Editing a nanobody against a bacterial CheW-like protein

The target was a bacterial CheW-like domain-containing protein, or possibly one domain of it: MAQSAETKANKKTLELATFYVGEALCGMDILKIQEINKLLEMTEVPQAPEYVKGILNLRGQIVTVIDLGRKLDLSPTQVSGTSRNIIVNSTDEYIGLLVDRISDVERADWDKIEHAPANIGGIQGKFFEGVFKSKDHLIGILNAEEVLKGES

The starting binder was this nanobody: QVQLVESGGGSAQPGGSLRLSCAVSGSGIIIKVMGWFRQAPGKQRELVARISRILDYTNYADSVKGRFTISRDNGWNTVYLQSNSLKPEDSAVYYCNVIVSFPEDPDNYDYWGQGTQVTVSS

Structure prediction before any mutation:
């Protein structure tokens, strides 16, 4: 019977959930994602920063939803039938990232992930921890810490 | 605590099939990934197959692609490995592995079964 927990492993590949924010194809390690859902009815939060779309209740947990388009200084995410929330843990709370649509999972070898340039498609490079070219697509791997960071 | 119960191992002839099962239980867990690893004597443990809750994404070792199929029940409580066209080199102890998280904990935790022997005669 297994009784141990192991929170880290050395990996030569990264499995990225990919998704669109406007025309930008972004990715995130699937192990950072708790779930992807389409719960788009939210309660507005008065006086929250503009990038806060609202809050929703996910099985008794309050989830703050961030408009990822606004967070990345792009056009606001337009809510549609393809819109999704990517739910991640952020230090004792769940945060939702509202995106325009989900794409595929991509496998990226760590040694083929390149340094992010200062600007990618109108998005500041600080929001990416790297870039990965997959076939004919460039994927910006989000820096989750920077994306979830509050402004001060 | 998280508990893993493996079953379905045993002996097979070359070309035969076995279906492995792993039942996962635990209070308050969110299962993110389930899968199978194997270890033959004198070798390192290697990935066989895994399935992620995100998009039901599957990943297989090259050595088993087209022969093994990973699947899960709708409740994400049981993972299966349908192992077809078995070869003597598939003989190993097969370990169920799950990656879980707990509510409001940003870390992921690996749990392992005790292993089940698969033996394919030469």
């Amino acid at each position: 019977m297994a009784q141990s927990a192991e929170t880290k492993a050395n990996k030569k590949t990264l499995e990225l959930a990919t998704f669109y924010v406007g025309e930008a194809l972004c990715g995130m390690d699937i192990l950072k994602i708790q779930e992807i859902n389409k719960l788009l009815e939210m309660t507005e939060v008065p006086q929250a920063p503009e990038y806060v779309k609202g809050i929703l209740n996910l099985r008794g947990q309050i989830v703050t939803v961030i408009d990822l388009g606004r967070k990345l200084d792009l056009s606001p995410t337009q809510v549609s039938g393809t819109s999704r929330n990517i739910i991640v843990n952020s230090t004792d709370e769940y945060i939702g990232l509202l995106v325009d649509r989900i794409s595929d999972v991509e496998r990226a070898d760590w040694d083929k992930i390149e340094h992010a340039p200062a600007n990618i498609g109108g998005i500041q490079g600080k929001f990416f921890e790297g870039v990965f070219k997959s076939k004919d697509h460039l994927i910006g791997i989000l820096n989750a810490e920077e994306v979830l960071k509050g402004e001060s | 605590q998280v508990q893993l119960v493996e079953s379905g191992g045993g002996s097979a002839q070359p070309g035969g099939s076995l279906r492995l099962s792993c039942a996962v239980s635990g209070s308050g867990i969110i299962i993110k990934v389930m899968g199978w690893f194997r270890q033959a004597p004198g070798k390192q443990r290697e990935l066989v197959a895994r399935i992620s809750r995100i998009l039901d994404y599957t990943n297989y070792a090259d050595s088993v692609k087209g022969r093994f199929t990973i699947s899960r029940d709708n409740g994400w409580n049981t993972v299966y490995l349908q192992s077809n066209s078995l070869k003597p080199e598939d003989s190993a102890v097969y370990y169920c592995n799950v990656i879980v998280s707990f509510p409001e904990d940003p870390d992921n935790y690996d749990y392992w079964g005790q292993g089940t022997q698969v033996t394919v005669s030469s």

Residues are numbered sequentially along each chain, not by an antibody scheme. Structures and binding changes alike came from a model's assessment of each variant's interface, not from measurement.

The site centred on the target's I30, L31 and I33, beside a largely strand-built surface bearing E15, I102, V105 and R107. The nanobody's CDR2 lay across that surface and I30 and I33, while CDR1 and CDR3 converged on L31. CDR3 also reached the target's N89 and D92. Each round edited the best design so far, called the reference.

Round 1. R50W/N108Y/Y109V, one edit in CDR2 and two in CDR3, was predicted to diminish binding sharply. The binder's N108 had hydrogen-bonded to the backbone of target L31, whereas R50 and Y109 had no consistent partners. The variant could not be placed reliably on the target. Tyrosine may have been too long to replace that small amide, but any of the edits could have been responsible.

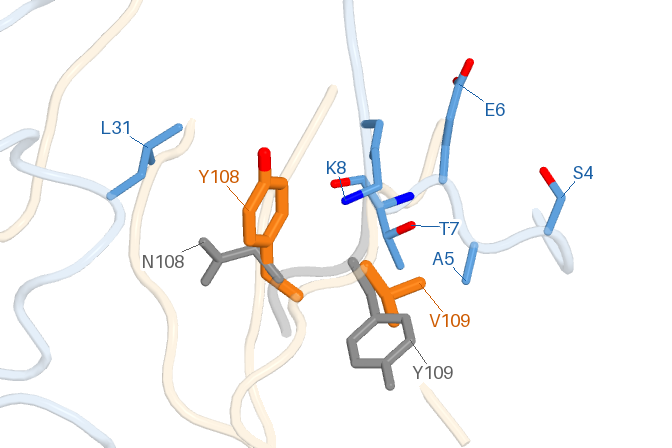
N108Y and Y109V, laid onto the earlier pose near target S4 to K8 and L31, with old side chains gray, new ones orange and target residues blue. The close-ups each come from a single predicted structure, whose polar contacts are dashed; some don't hold up in repeat predictions, and the text doesn't count them.

Round 2. I54F, in CDR2, was expected to reduce affinity greatly. The isoleucine had rested against the target's I30 and I33, and with phenylalanine no dependable binding arrangement emerged. Since this edit came alone, it suggested that hydrophobicity was not enough here: a broad, rigid ring probably fitted poorly where a compact, branched side chain had sat.

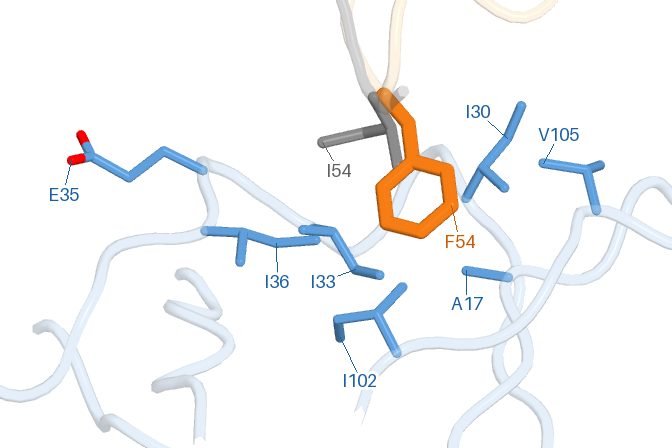
I54F among target residues including I30, I33, I36 and I102.

Round 3. Y57F/P106L/Y109F was predicted to bind more weakly. In CDR2, Y57 had lain against the target's E15, V105 and R107; in CDR3, P106 had only grazed target N89, and Y109 had no regular contact. The variant's placement was uncertain. Removing two hydroxyls or a loop-stiffening proline could each have mattered.

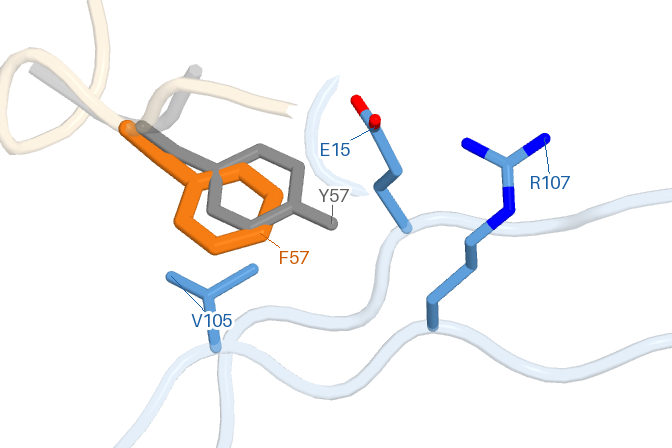
Y57F beside target E15, V105 and R107.

Round 4. With E104G/N108Q, both in CDR3, the nanobody was expected to be a much weaker binder. E104 had touched target D92, and N108 had supplied the hydrogen bond to the target's L31 backbone. No reliable complex was found. Glycine adds flexibility and glutamine holds its amide one carbon farther out, so either was a plausible cause.

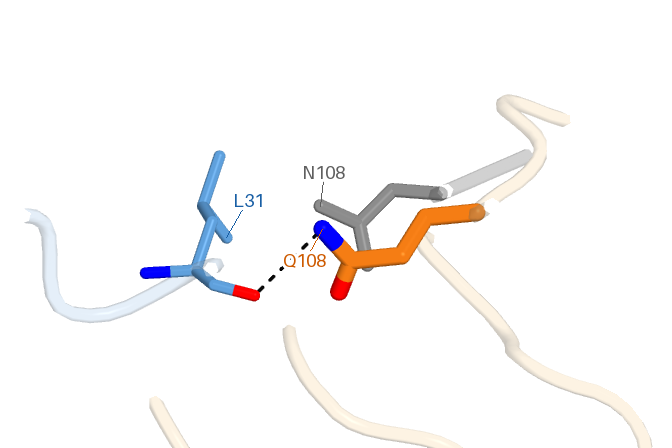
N108Q next to target L31.

Round 5. E104G alone was predicted to be neutral. The glutamate's contact with target D92 gave way to faint brushes with N89, T91 and D92, so that side chain seemed dispensable. This pointed to N108Q as the likely problem in round 4, perhaps because the bond to target L31 needed asparagine's exact reach. The starting design remained the reference.

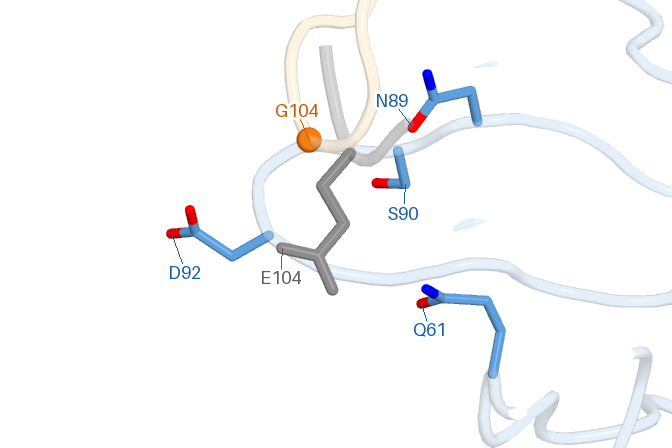
E104G near target Q61, N89, S90 and D92.

Round 6. The CDR3 pair I99V/E104R was predicted to boost binding. Both contacts actually became lighter: V99 only skimmed target L31, where isoleucine had sat firmly, and R104 just reached target N89 and D92. Elsewhere, the binder's F102 gained a backbone hydrogen bond to target N89. That bond, or removing a negative charge beside D92, may have helped, though neither edit could be credited separately. This became the reference.

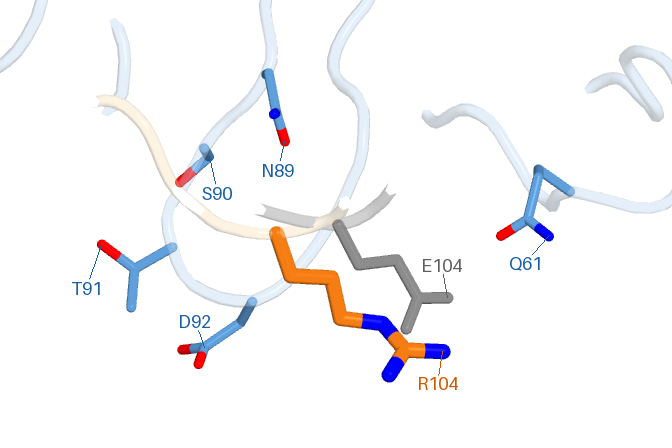
E104R near target Q61 and N89 to D92.

Round 7. Y57E/R104T/P106S was predicted to be strongly deleterious, and its position on the target was left unresolved. The CDR3 residues R104 and P106 had made only glancing contacts around target N89, whereas Y57 in CDR2 had covered target E15, V105 and R107. Replacing that ring with a negative charge near E15 was a reasonable suspect, although losing the proline could also have counted.

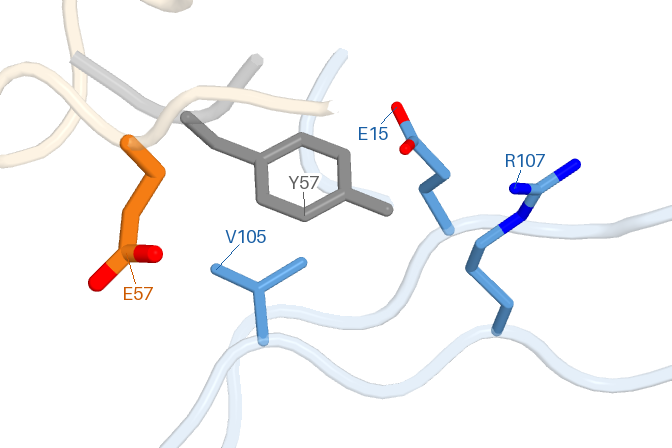
Y57E facing target E15, V105 and R107.

Round 8. P103I/R104S, at neighbouring CDR3 positions, was expected to reduce affinity substantially. P103 had lightly met the target's N89 and Y94, and R104 its N89 and D92. Such slight contacts did not explain why the variant had no trustworthy placement. Because position 104 had tolerated glycine, the proline may have mattered by holding the loop's shape.

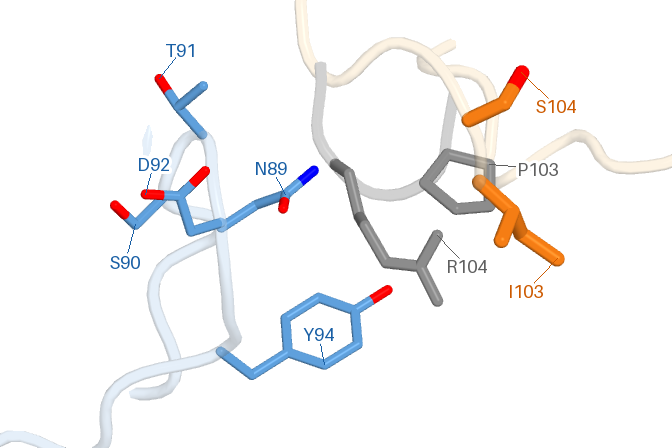
R104S and P103I, laid onto the earlier pose, near target N89 to D92 and Y94.

Round 9. K32R/Y57F/Y111R, one edit in each CDR, was predicted to bind far more weakly. The binder's K32 had leaned on target L31 and hydrogen-bonded to its backbone, Y57 had covered target E15, V105 and R107, and Y111 had no lasting partner. No convincing complex formed in the model. Arginine kept lysine's charge, but its broad, flat tip may not have suited that backbone site; the other edits remained suspects too.

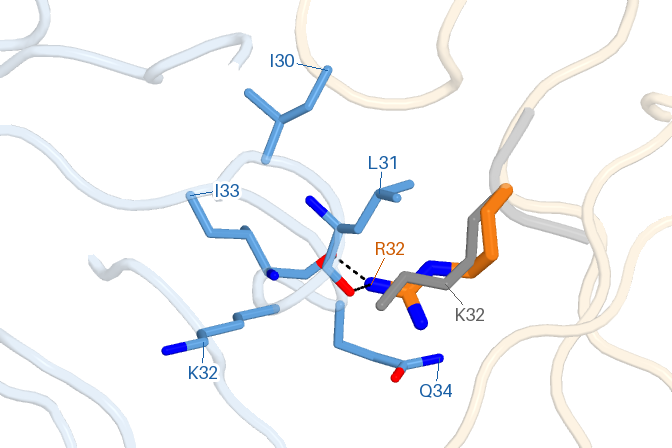
The binder's K32R against target residues I30 to Q34.

Round 10. N59W, in CDR2, was expected to enhance affinity. Asparagine had hydrogen-bonded to target R107, and tryptophan lay against that residue instead. A large aromatic face suits arginine's flat, charged group, which plausibly explained the gain. The binder's L55 also picked up target V105, although F102 lost its bond to target N89 and the binder's R50 came near the similarly charged R107. The edit was carried forward into a new reference.

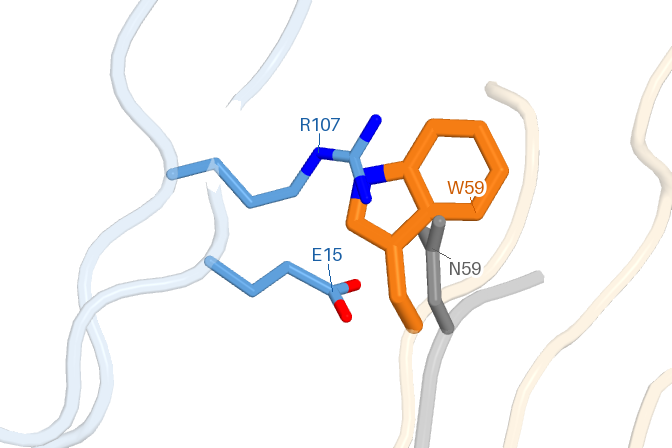
N59W beside target E15 and R107.

Round 11. I30R/S52G/D110E, spanning the three CDRs, was predicted to bind more tightly. The binder's I30 had hardly reached target Q34 and Y94, but arginine lay along Q34 and hydrogen-bonded to its backbone. G52 gave up a faint contact with target I30. At position 110, a simple contact with target T7 became a hydrogen bond between backbones. The binder's Y57 also gained a hydrogen bond to target E15, while L55 and V99 settled against target D104 and L31, respectively. These gains apparently outweighed lost hydrogen bonds from binder K32 to target I33 and from binder D105 to target N89. All three edits entered the reference, their individual contributions unknown.

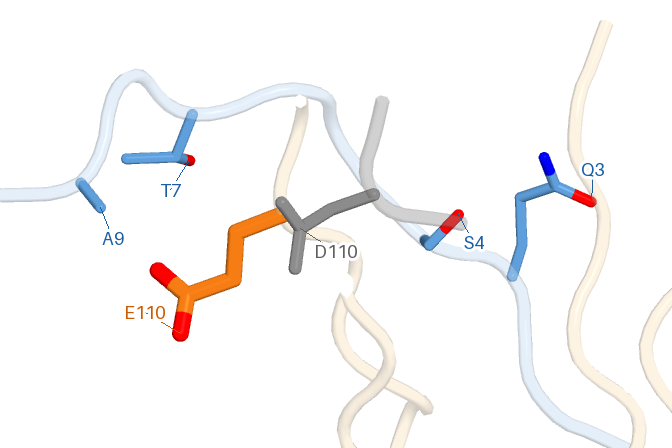
D110E alongside target Q3, S4, T7 and A9.

Round 12. R104F/D105E/Y111N, all in CDR3, was predicted to be neutral. Positions 104 and 105 had by then no consistent partners; F104 now nestled against target Q61, D92, E93 and Y94, and E105 grazed target N89. Meanwhile N111 lost the tyrosine's contacts with target S4 and E6. Gain and loss may have cancelled, or neither mattered much. The reference was unchanged.

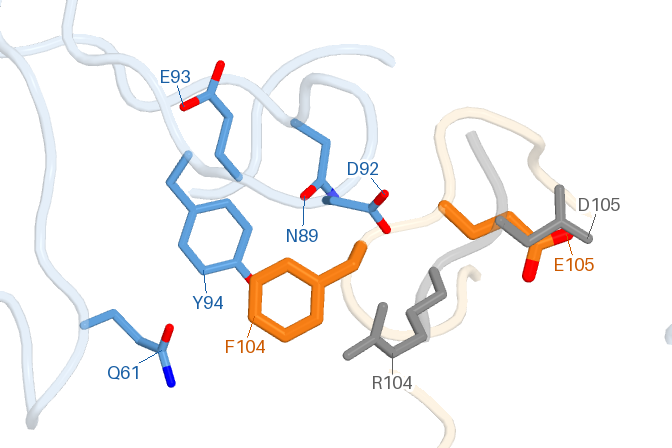
R104F and D105E near target Q61, N89, D92, E93 and Y94.

Round 13. R53N/Y109V was predicted to diminish binding severely. Position 53, in CDR2, had no regular contact before or after, but in CDR3 valine lost the contact that Y109 now made with target E6. The nanobody shifted: I54 left target I30, L55 traded target D104 for A17, and the binder's R30 approached another positive charge, target R59. The binder's K32 regained its bond to target I33, evidently without compensating. Losing the tyrosine was the more visible cause, though R53 may have supported its own loop.

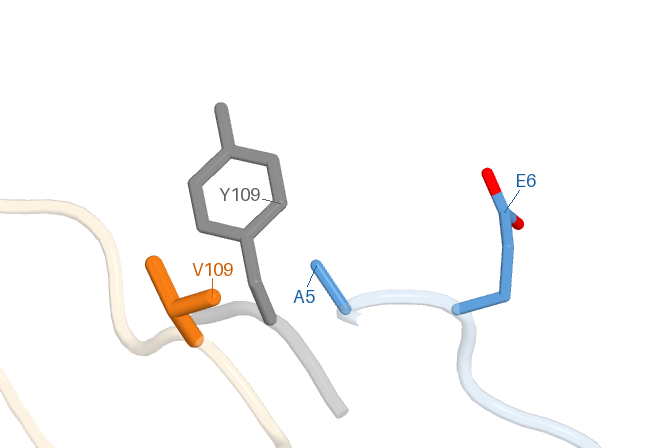
Y109V beside target A5 and E6.

Round 14. G52N/W59N/E110D was expected to give a weaker binder. In CDR2, N52 gained contact with target I30, but N59 only brushed target E15 and R107, giving up tryptophan's firm contact with the arginine. In CDR3, D110 made its backbone bond to target A5 instead of T7 and sat near the likewise negative E6. The binder moved, its R30 forming a salt bridge with target E35 while nearing target R59, and its L55 leaving target D104 and V105. The result agreed with round 10's preference for tryptophan without isolating it.

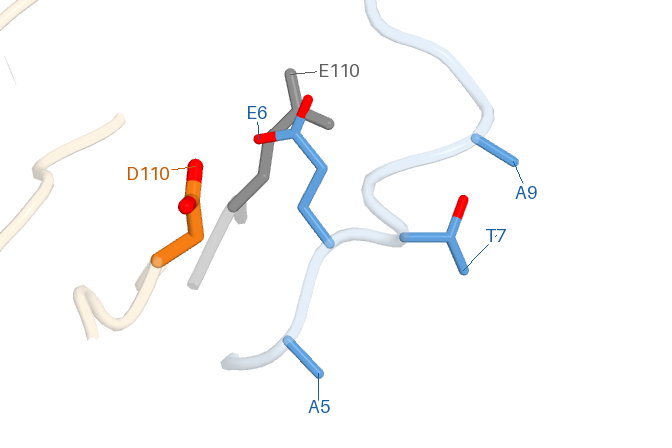
E110D near target A5, E6, T7 and A9.

Round 15. L55F/E110Y was predicted to be highly deleterious. In CDR2, phenylalanine kept leucine's contacts with target I36, I102, D104 and V105 and added A17. In CDR3, Y110 lost the backbone bond to target T7 and merely skimmed target Q3 to E6 and L31. The binder's R30 again neared target R59. The lost bond or crowding by either ring might have been responsible; extra contacts alone did not ensure a better prediction.

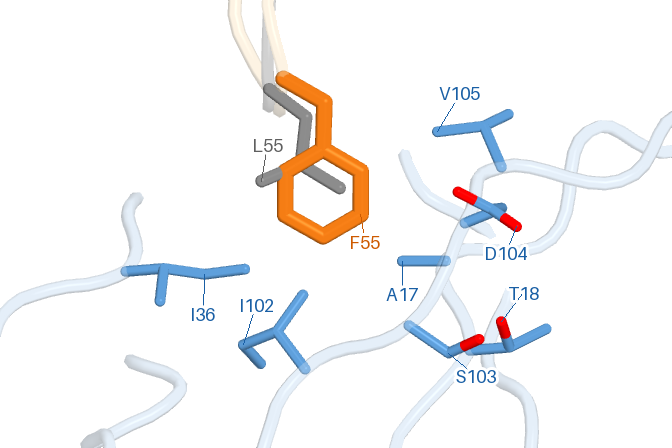
L55F among target residues including A17, I36, I102, D104 and V105.

Round 16. V33M/L55S/Y111N was expected to reduce affinity. In CDR1, methionine made a firmer contact with target L31 than valine had. However, S55 retained only a trace of contact with target I36, and N111 exchanged the tyrosine's hold on target S4 and E6 for light touches on A5 and E6. Y57 also lost its hydrogen bond to target E15. Since Y111N had appeared in neutral round 12, putting a small polar serine on a largely hydrophobic patch seemed the likelier cause.

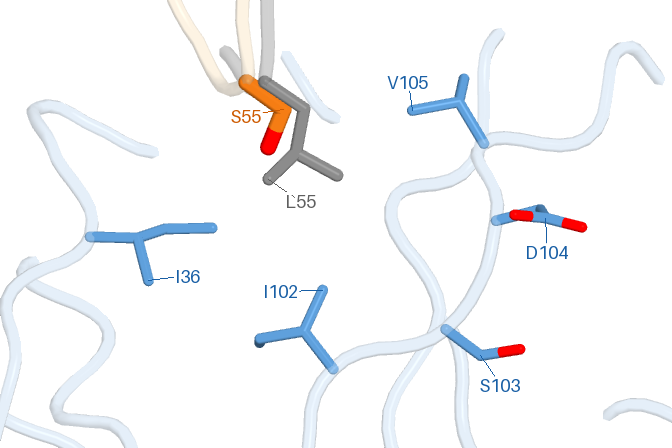
L55S facing target I36 and I102 to V105.

Round 17. R30D/Y57M/Y109T was predicted to bind much more weakly, with no credible placement on the target. Each edit removed an interacting side chain: R30 in CDR1 from target Q34, Y57 in CDR2 from target E15, V105 and R107, and Y109 in CDR3 from target E6. Methionine offered neither a ring nor a hydroxyl, and aspartate and threonine were much shorter than the residues they replaced, so the blame could not be divided.

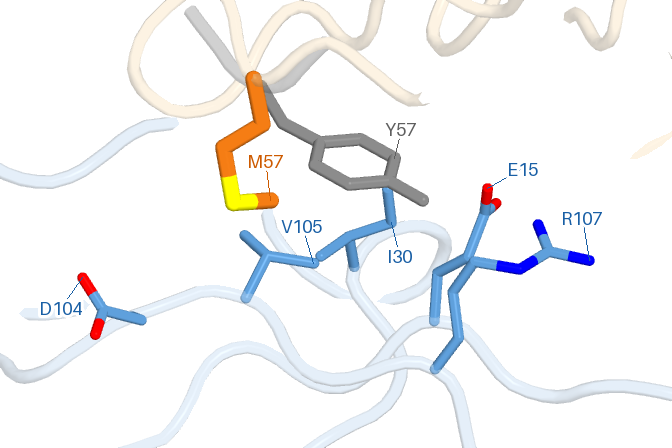
Y57M, laid onto the earlier pose, near target E15, I30, D104, V105 and R107.

The best design overall came from round 11 and carried I30R/S52G/N59W/I99V/E104R/D110E. It was expected to be a much stronger binder than the start, although its modelled interface was only moderately confident.

Its sequence was: QVQLVESGGGSAQPGGSLRLSCAVSGSGIRIKVMGWFRQAPGKQRELVARIGRILDYTWYADSVKGRFTISRDNGWNTVYLQSNSLKPEDSAVYYCNVVVSFPRDPDNYEYWGQGTQVTVSS

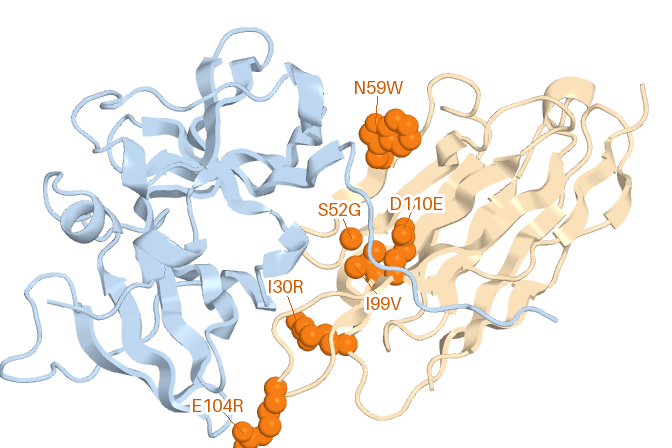
The final complex, with the target pale blue, the binder pale orange and side chains differing from the start as orange spheres.

What the predictions favored against this target began with CDR2: a compact, branched I54 against the target's I30 and I33, leucine at 55 on the patch around target I36, I102 and V105, and tryptophan at 59 against target R107. Between them, Y57 offered a ring and a hydrogen bond to target E15, which also formed a salt bridge with the binder's R50. Every variant replacing Y57 fared worse, though always with other edits present.

The favored design also addressed exposed target backbone, with the binder's K32 and N108 bonding to L31, R30 to Q34 and the backbone of E110 to T7. Its V99 added a small hydrophobic contact with target L31, while Y109 and Y111 lay against the target's N-terminal tail. Position 104 accepted quite different side chains.

The predictions argued most directly against phenylalanine at binder position 54 and lengthening N108. More tentatively, they discouraged a small polar residue at 55, replacing Y109 or the CDR3 prolines, and shifts that brought the binder's R30 close to the target's R59.